A binder for this site on an ACB domain-containing protein from Orbilia faces mixed chemistry. Helices present tyrosines and aliphatic side chains, while the surrounding surface carries both acids and arginines. Covering the nonpolar part is generally favorable, but a charge that loses its water needs a new partner.

Target: MPPTKPTPFTLATITAIKHLTPKIESNPDPLQSIRDSTSLYGLYMQATIGDYRRPFPTNPDIYERTAWLKWMSHKGMSQAEAQKQYVEMVSRLMAEYGVED

Starting antibody Fv: VH: QITLKESGPTLVKPTQTLTLTCTFSGFSMSENAAGISWIRQPPGKALEWLASIFLFNVRFNNPSLKSRLTVTKDTSKNQVVLTMTNMDPVDTATYYCARALSTSSQVDYFDVWGQGTLVTVSS VL: DIQMTQSPSSLSTSVGDRVTITCRASQGIEDSLAWYQQKPGKAPKLLIYAADNLQSGVASRFSGSGSGTDFTFTISSLQPEDVATYFCQQDYDGPFTFGQGTKLEIK

Predicted structure:
């Protein structure tokens, strides 16, 4: 079968993985690096799984807590709206980190 | 066909650093809320979850081992690398990488496993 | 950490028998429990997730039930190929933990 055409959400994810994530990891400000990576994660999980449904994790480190809070902050957002916001966030972060499309 | 395969040394000496690579194919982390997890099994003992890595290098680590573990991802090669420092004979185990799927919250059902690699830590 | 305790630790029964294995969590974990089969020298295979959902491609003789702290895994009619060690695993809270295993043999 021929490959299916990727959606804007899938294309943004491929772009973020290949080009954006390495720049976020190299950010000398570790708090900004955590914020940006967990923000992408939170929207991605809302867009694919939907609402976070488990209790707040026991004894999380700052990385785990931030990832949880970012996902939970989107509770009630439709998966379609989360995909739209995710694509917009990837574009904004690419511009911030100097990544060309 | 989803496959995962662990590679790396099978014998290390105490205090050395272990580096294992998980090479995977047949799925894309961008199409599912999927991650790669490392799990080990000492001979005759229970499985122990070590760490998971997801998109954007979001990581979760077993707190008891957190200071010794580093997990990284090389998206150009479909590889995830585990580094574990200060190896001790008690770390002798079969090390597996597995695909972790999220279903309703955070991770982790491990639905596809690599064959595993036995790592022996001895003088 | 949430501890998972399995019972029995080993079991020997006959082909065609009903097999029951239990798993107890040290605190409530809702339905956040999976069951795995591991044959000697092989990697684990996921059988059941979320306490009672059969993984795709797994035989219908396998089933799970329970919630909270007490969980049961059942093989309705034991087959020769079911000789293995069976593990439960919780994914309610990290670190994700496994039971010690139940070794199943045929008489």
């Amino acid at each position: 079968m021929p490959p299916t055409k990727p959606t804007p959400f899938t294309l943004a994810t491929i772009t973020a993985i290949k080009h954006l994530t390495p720049k976020i990891e190299s950010n000398p400000d570790p708090l900004q690096s955590i914020r940006d990576s967990t923000s992408l994660y939170g929207l991605y999980m809302q867009a694919t799984i939907g609402d976070y449904r488990r209790p707040f994790p026991t004894n999380p480190d700052i990385y785990e807590r931030t990832a949880w809070l970012k996902w939970m902050s989107h509770k009630g957002m439709s998966q379609a709206e989360a995909q739209k916001q995710y694509v917009e966030m990837v574009s904004r972060l690419m511009a911030e980190y100097g990544v060309e499309d | 066909q989803i496959t995962l395969k662990e590679s790396g040394p099978t014998l290390v000496k105490p205090t050395q650093t272990l580096t294992l690579t998980c090479t995977f194919s047949g799925f894309s982390m961008s199409e599912n809320a999927a991650g790669i997890s490392w799990i080990r099994q000492p001979p005759g003992k229970a499985l122990e979850w070590l760490a998971s890595i997801f998109l954007f290098n979001v990581r979760f680590n077993n707190p008891s081992l957190k200071s010794r573990l580093t997990v990284t991802k090389d998206t150009s090669k479909n590889q995830v690398v585990l580094t574990m420092t200060n190896m001790d004979p008690v770390d002798t185990a079969t090390y597996y990488c597995a695909r972790a799927l999220s279903t309703s919250s955070q991770v982790d059902y491990f639905d596809v496993w690599g064959q595993g690699t036995l790592v022996t830590v001895s003088s | 950490d949430i501890q998972m305790t399995q019972s029995p630790s080993s079991l020997s029964t006959s082909v065609g028998d009903r097999v029951t294995i239990t798993c107890r969590a040290s605190q409530g974990i809702e339905d956040s429990l999976a069951w795995y089969q591991q044959k000697p020298g092989k990697a684990p295979k996921l059988l059941i997730y979320a306490a009672d959902n059969l993984q795709s491609g797994v035989a219908s003789r396998f089933s799970g039930s329970g919630s909270g702290t007490d969980f049961t895994f059942t093989i309705s009619s034991l087959q020769p190929e079911d000789v293995a060690t069976y593990f439960c695993q919780q994914d309610y809270d990290g670190p994700f933990t496994f039971g010690q295993g139940t070794k199943l043999e045929i008489k």

Numbering runs sequentially along each chain, not by an antibody scheme. All structures and binding effects here are computed, and only experiments could confirm them. Each mutant is built on and compared with the template, the best design so far.

## Mutant 1: heavy-chain S30Q/F56E/V58Y/S102I

Heavy-chain F56 lies against target A16, L40, Y41, Y44 and Y86. Heavy-chain S30 meets target T13 and Y44, V58 meets target Y41 and Y63, and S102 grazes target M45 and I49. The swaps are predicted to weaken binding greatly. No reliable bound structure emerges, though putting a charge in the phenylalanine's nonpolar surroundings is a plausible cause.

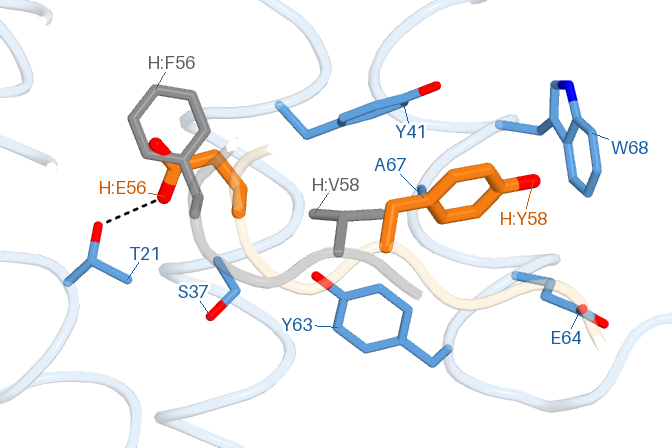
Heavy-chain F56E/V58Y near target Y41 and Y63, with old side chains gray, new ones orange and target residues blue. Dashes in these pictures mark polar contacts in a single prediction; the text counts only contacts that most of the models share.

## Mutant 2: heavy-chain N32G

In CDR-H1, N32 hydrogen-bonds through its backbone to target Y44. Glycine leaves predicted binding about the same and is not adopted. The bond persists, presumably because it needs no side chain.

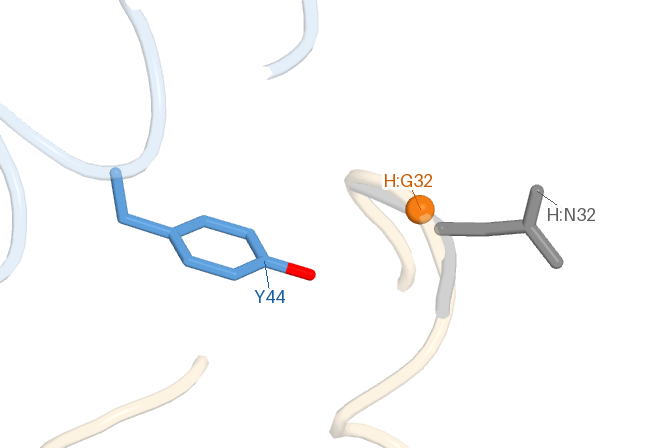
Heavy-chain N32G beside target Y44.

## Mutant 3: light-chain P95R

P95 in CDR-L3 has no lasting target contact. Arginine is predicted to strengthen binding and joins the template. It forms a salt bridge with target E64 and hydrogen-bonds to the target T58 backbone. Although other contacts shift, reaching this acid probably explains the gain.

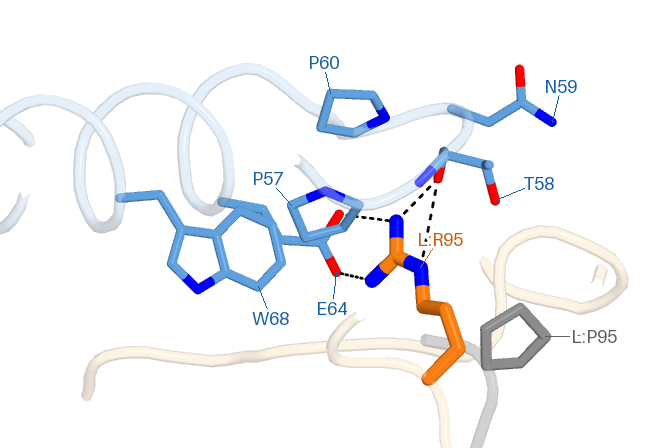
Light-chain P95R near target T58 and E64, with the old binder overlaid on the new pose.

## Mutant 4: heavy-chain F60I

F60 in CDR-H2 rests against target Y41, E64, A67 and W68. The isoleucine mutant is a comparable predicted binder, so the template stays. Only the target E64 contact survives, suggesting that the ring's wider coverage is dispensable.

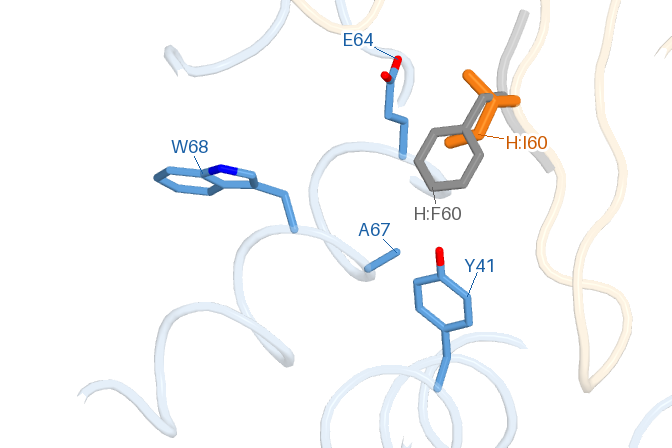
Heavy-chain F60I among target Y41, E64, A67 and W68.

## Mutant 5: heavy-chain F56N

The CDR-H2 ring of F56 nestles among target S37, L40, Y41, Y44 and Y86. This swap alone gives a far poorer predicted binder. Asparagine touches target L40 and hydrogen-bonds to target T21 but loses the tyrosines. A small amide apparently cannot replace an aromatic ring in this pocket.

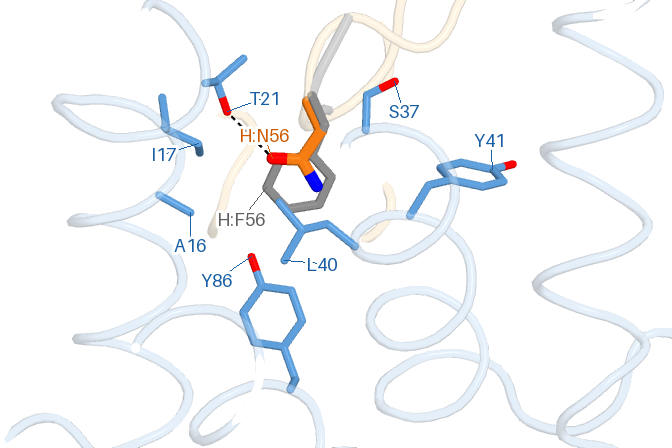
Heavy-chain F56N among target T21, L40, Y41 and Y86.

## Mutant 6: heavy-chain S102T, light-chain Y92R/G94D

Heavy-chain S102 brushes target I49, light-chain Y92 leans on target P55, and light-chain G94 has no stable partner. Predicted binding weakens. Yet threonine packs against target I49, arginine retains target P55, and aspartate pairs with target R54, so the contacts do not explain the loss.

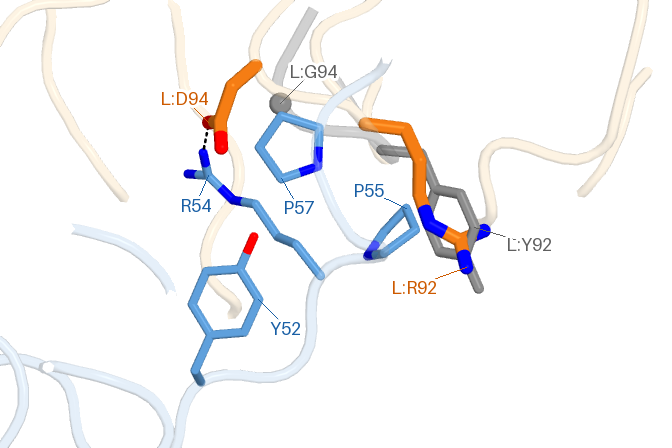
Light-chain Y92R/G94D near target R54 and P55.

## Mutant 7: heavy-chain S30T/S102D/S105R, light-chain R95G

The heavy-chain serines only skim the target, S30 at T13, I17 and Y44, S102 at I49, and S105 at R53. Light-chain R95 holds target T58 and E64. The combination is a much poorer predicted binder. Threonine meets target I17 and aspartate target I49, while the new arginine and glycine find no steady partner. The lost salt bridge and a charge against nonpolar surface may both contribute.

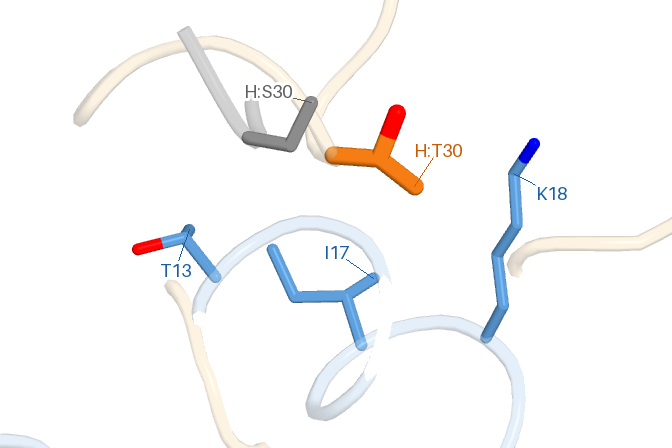
Heavy-chain S30T near target T13, I17 and K18.

## Mutant 8: heavy-chain F60W

Heavy-chain F60 covers target Y41, E64, A67 and W68. With tryptophan, predicted binding is essentially unchanged, and phenylalanine stays. The larger ring meets target P57, E64 and A67. Together with the isoleucine result, this suggests a position that accepts varied hydrophobic shapes.

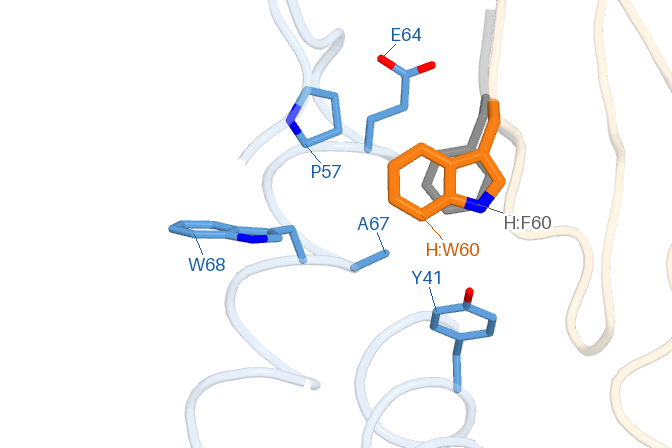
Heavy-chain F60W near target P57, E64 and A67.

## Mutant 9: heavy-chain R59K/Q106N, light-chain S32D

Heavy-chain R59 pairs with target E25, and Q106 in CDR-H3 spans target I49, Y52, R53, R54 and W71. Light-chain S32 lacks a steady contact. This mutant is a better predicted binder and becomes the template. Lysine gives up the salt bridge, asparagine hydrogen-bonds to the target backbone at D51 and R53, and aspartate pairs with target R54. A better polar match to this loop is likely, though no swap is isolated.

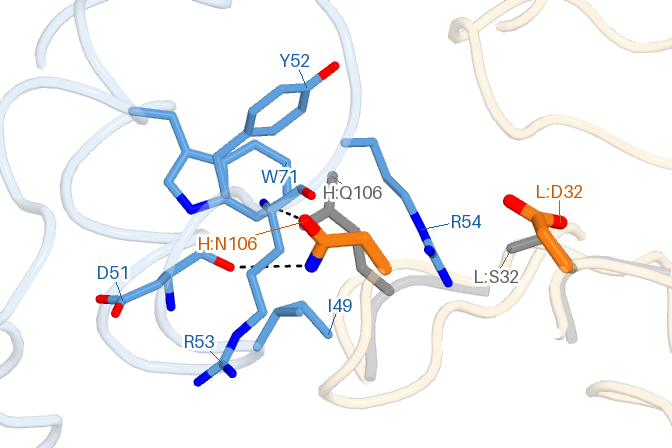
Heavy-chain Q106N and light-chain S32D near target D51, R53 and R54.

## Mutant 10: heavy-chain S104I, light-chain D31T/Y92F/R95G

Heavy-chain S104 grazes target I49, D51 and R53. Light-chain D31 pairs with target R54, Y92 covers target R54 and P55, and R95 engages target P57 to N59 and E64. Binding is predicted to weaken sharply. Isoleucine remains peripheral and phenylalanine keeps target P55, but threonine and glycine disengage. Their lost salt bridges are likely culprits, echoing the earlier mutant with light-chain R95G.

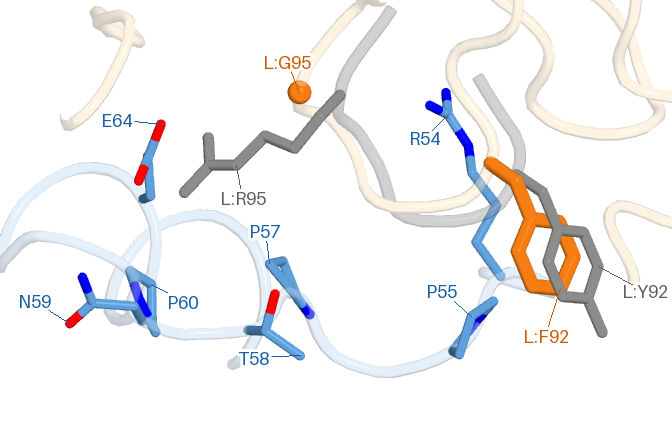
Light-chain Y92F/R95G near target P55, T58 and E64.

## Mutant 11: heavy-chain F54E/T103L/N106Q, light-chain D32S

Heavy-chain F54 touches target Y41, T103 brushes target I49, and N106 follows target D51 to R54. Light-chain D32 pairs with target R54. The result is a poorer predicted binder. Glutamate only skims target Y41, leucine and serine lack steady contacts, and glutamine engages the loop broadly. Losing the light-chain acid may matter, but the effects cannot be separated.

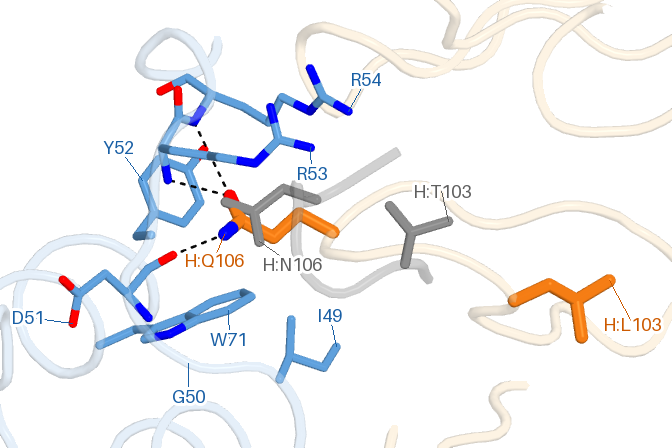
Heavy-chain T103L/N106Q near target I49, Y52, R54 and W71.

## Mutant 12: heavy-chain N32G

On the current template, heavy-chain N32 merely grazes target I49. Predicted binding holds level, and the template is kept. Glycine makes a backbone hydrogen bond to target Y44, and again the side chain seems unimportant.

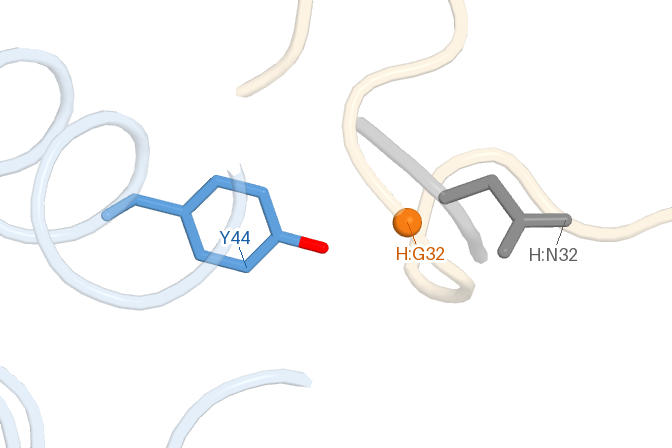
Heavy-chain N32G next to target Y44.

## Mutant 13: heavy-chain S102I

S102 in CDR-H3 now sits against target I49. The swap makes little difference to predicted binding and is not carried forward. Isoleucine meets the same residue, so extra nonpolar bulk apparently adds little here.

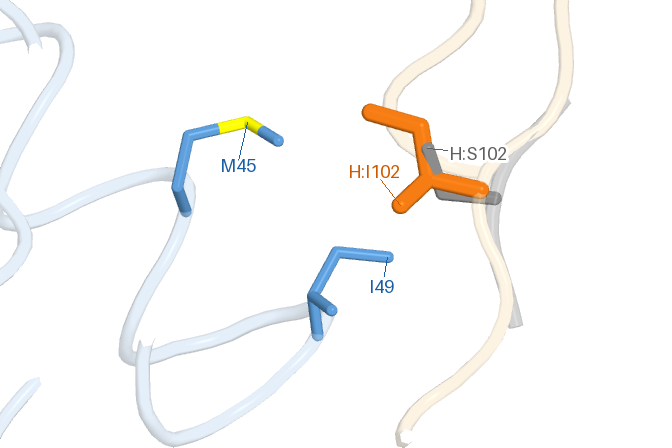
Heavy-chain S102I near target M45 and I49.

## Mutant 14: heavy-chain E31I/N57H/V58I

Heavy-chain E31 brushes target Y44, N57 hydrogen-bonds to target E25 and Y63, and V58 lies against target Y41 and Y63. These swaps are predicted to weaken binding severely. Position 31 stays marginal, histidine keeps target E25, and heavy-chain I58 meets target S37, T38 and Y41. Both CDR-H2 positions lose target Y63, and light-chain E30 and D31 lose salt bridges to target R54, hinting at a shifted fit.

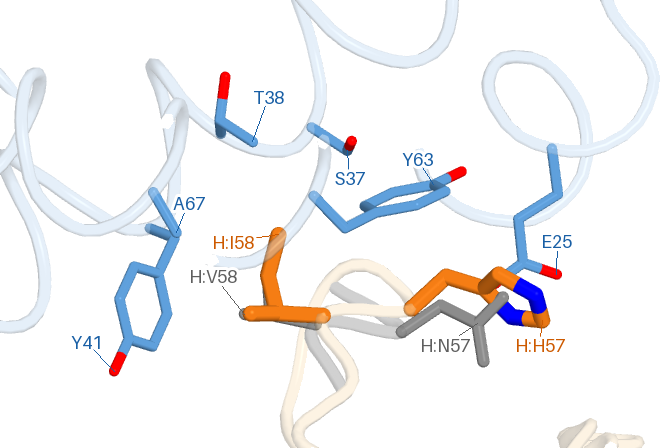
Heavy-chain N57H/V58I near target E25, Y41 and Y63.

## Mutant 15: heavy-chain A34V/F54E/L55M, light-chain D93N

Heavy-chain A34 has no steady contact, F54 touches target Y41, and L55 touches target I17 and Y44. Light-chain D93 rests on target T58. The swaps are predicted to strengthen binding, and all enter the template. Glutamate and methionine keep their predecessors' partners, while valine and asparagine have none. Heavy-chain F56 gains target T21 and V58 gains target S37, so CDR-H2 may seat better.

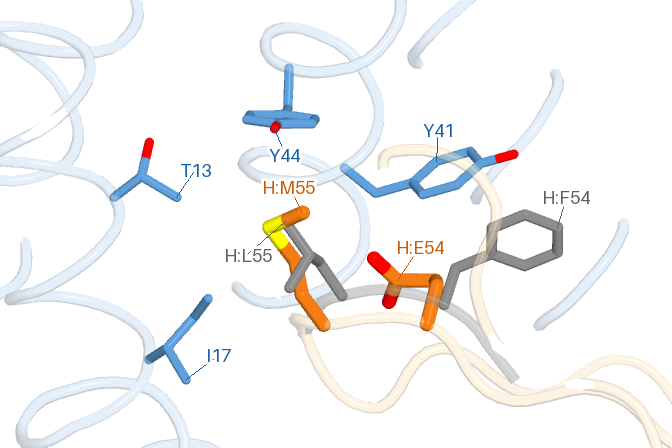
Heavy-chain F54E/L55M near target I17, Y41 and Y44.

## Mutant 16: heavy-chain E54F

Heavy-chain E54 lies against target Y41. Restoring phenylalanine yields a poorer predicted binder, so glutamate stays. The ring also touches target Y41, but the neighboring contacts with target T21 and S37 disappear. Glutamate may therefore help the loop settle in this template, although it did not rescue mutant 11 with its different companions.

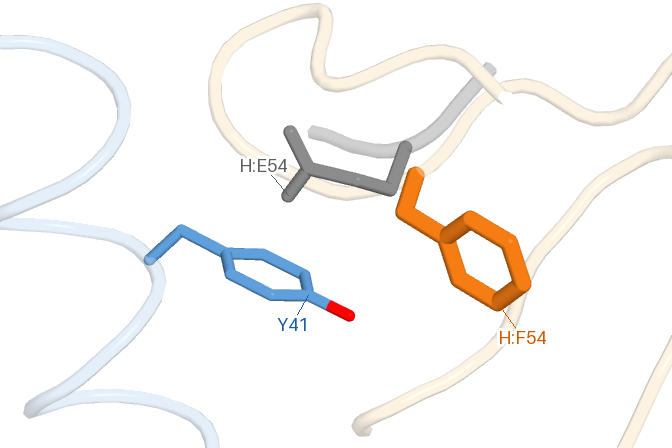
Heavy-chain E54F beside target Y41.

## What the predictions favor

The best design is mutant 15, a far better predicted binder than the start. It carries heavy-chain A34V/F54E/L55M/R59K/Q106N and light-chain S32D/D93N/P95R.

Final sequence: VH: QITLKESGPTLVKPTQTLTLTCTFSGFSMSENAVGISWIRQPPGKALEWLASIEMFNVKFNNPSLKSRLTVTKDTSKNQVVLTMTNMDPVDTATYYCARALSTSSNVDYFDVWGQGTLVTVSS VL: DIQMTQSPSSLSTSVGDRVTITCRASQGIEDDLAWYQQKPGKAPKLLIYAADNLQSGVASRFSGSGSGTDFTFTISSLQPEDVATYFCQQDYNGRFTFGQGTKLEIK

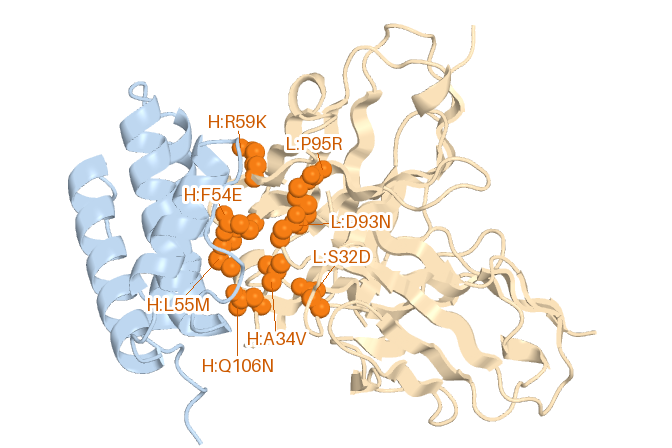
The final complex, with the target pale blue, the binder pale orange and side chains that differ from the start as orange spheres.

On the helical face, the predictions favor an aromatic ring at heavy-chain 56, among target L40, Y41, Y44 and Y86. The best design flanks it with heavy-chain M55 and V58 for nonpolar packing and N57 for hydrogen bonds to target E25 and Y63. In that setting, glutamate is preferred to phenylalanine at heavy-chain 54.

Around this patch, they favor complementary charges: light-chain R95 for target E64, and acids such as light-chain D91 and heavy-chain D108 for target R54. An amide at heavy-chain 106 supplies hydrogen bonds to the target loop's backbone.

Heavy-chain 32, 60 and 102 tolerate the single swaps tried, without predicted gain. The clearest thing to avoid is a small polar residue at heavy-chain 56. Combined swaps also argue, less directly, against a charge there, removing light-chain R95, stripping acids near target R54, or altering heavy-chain 57 and 58 together.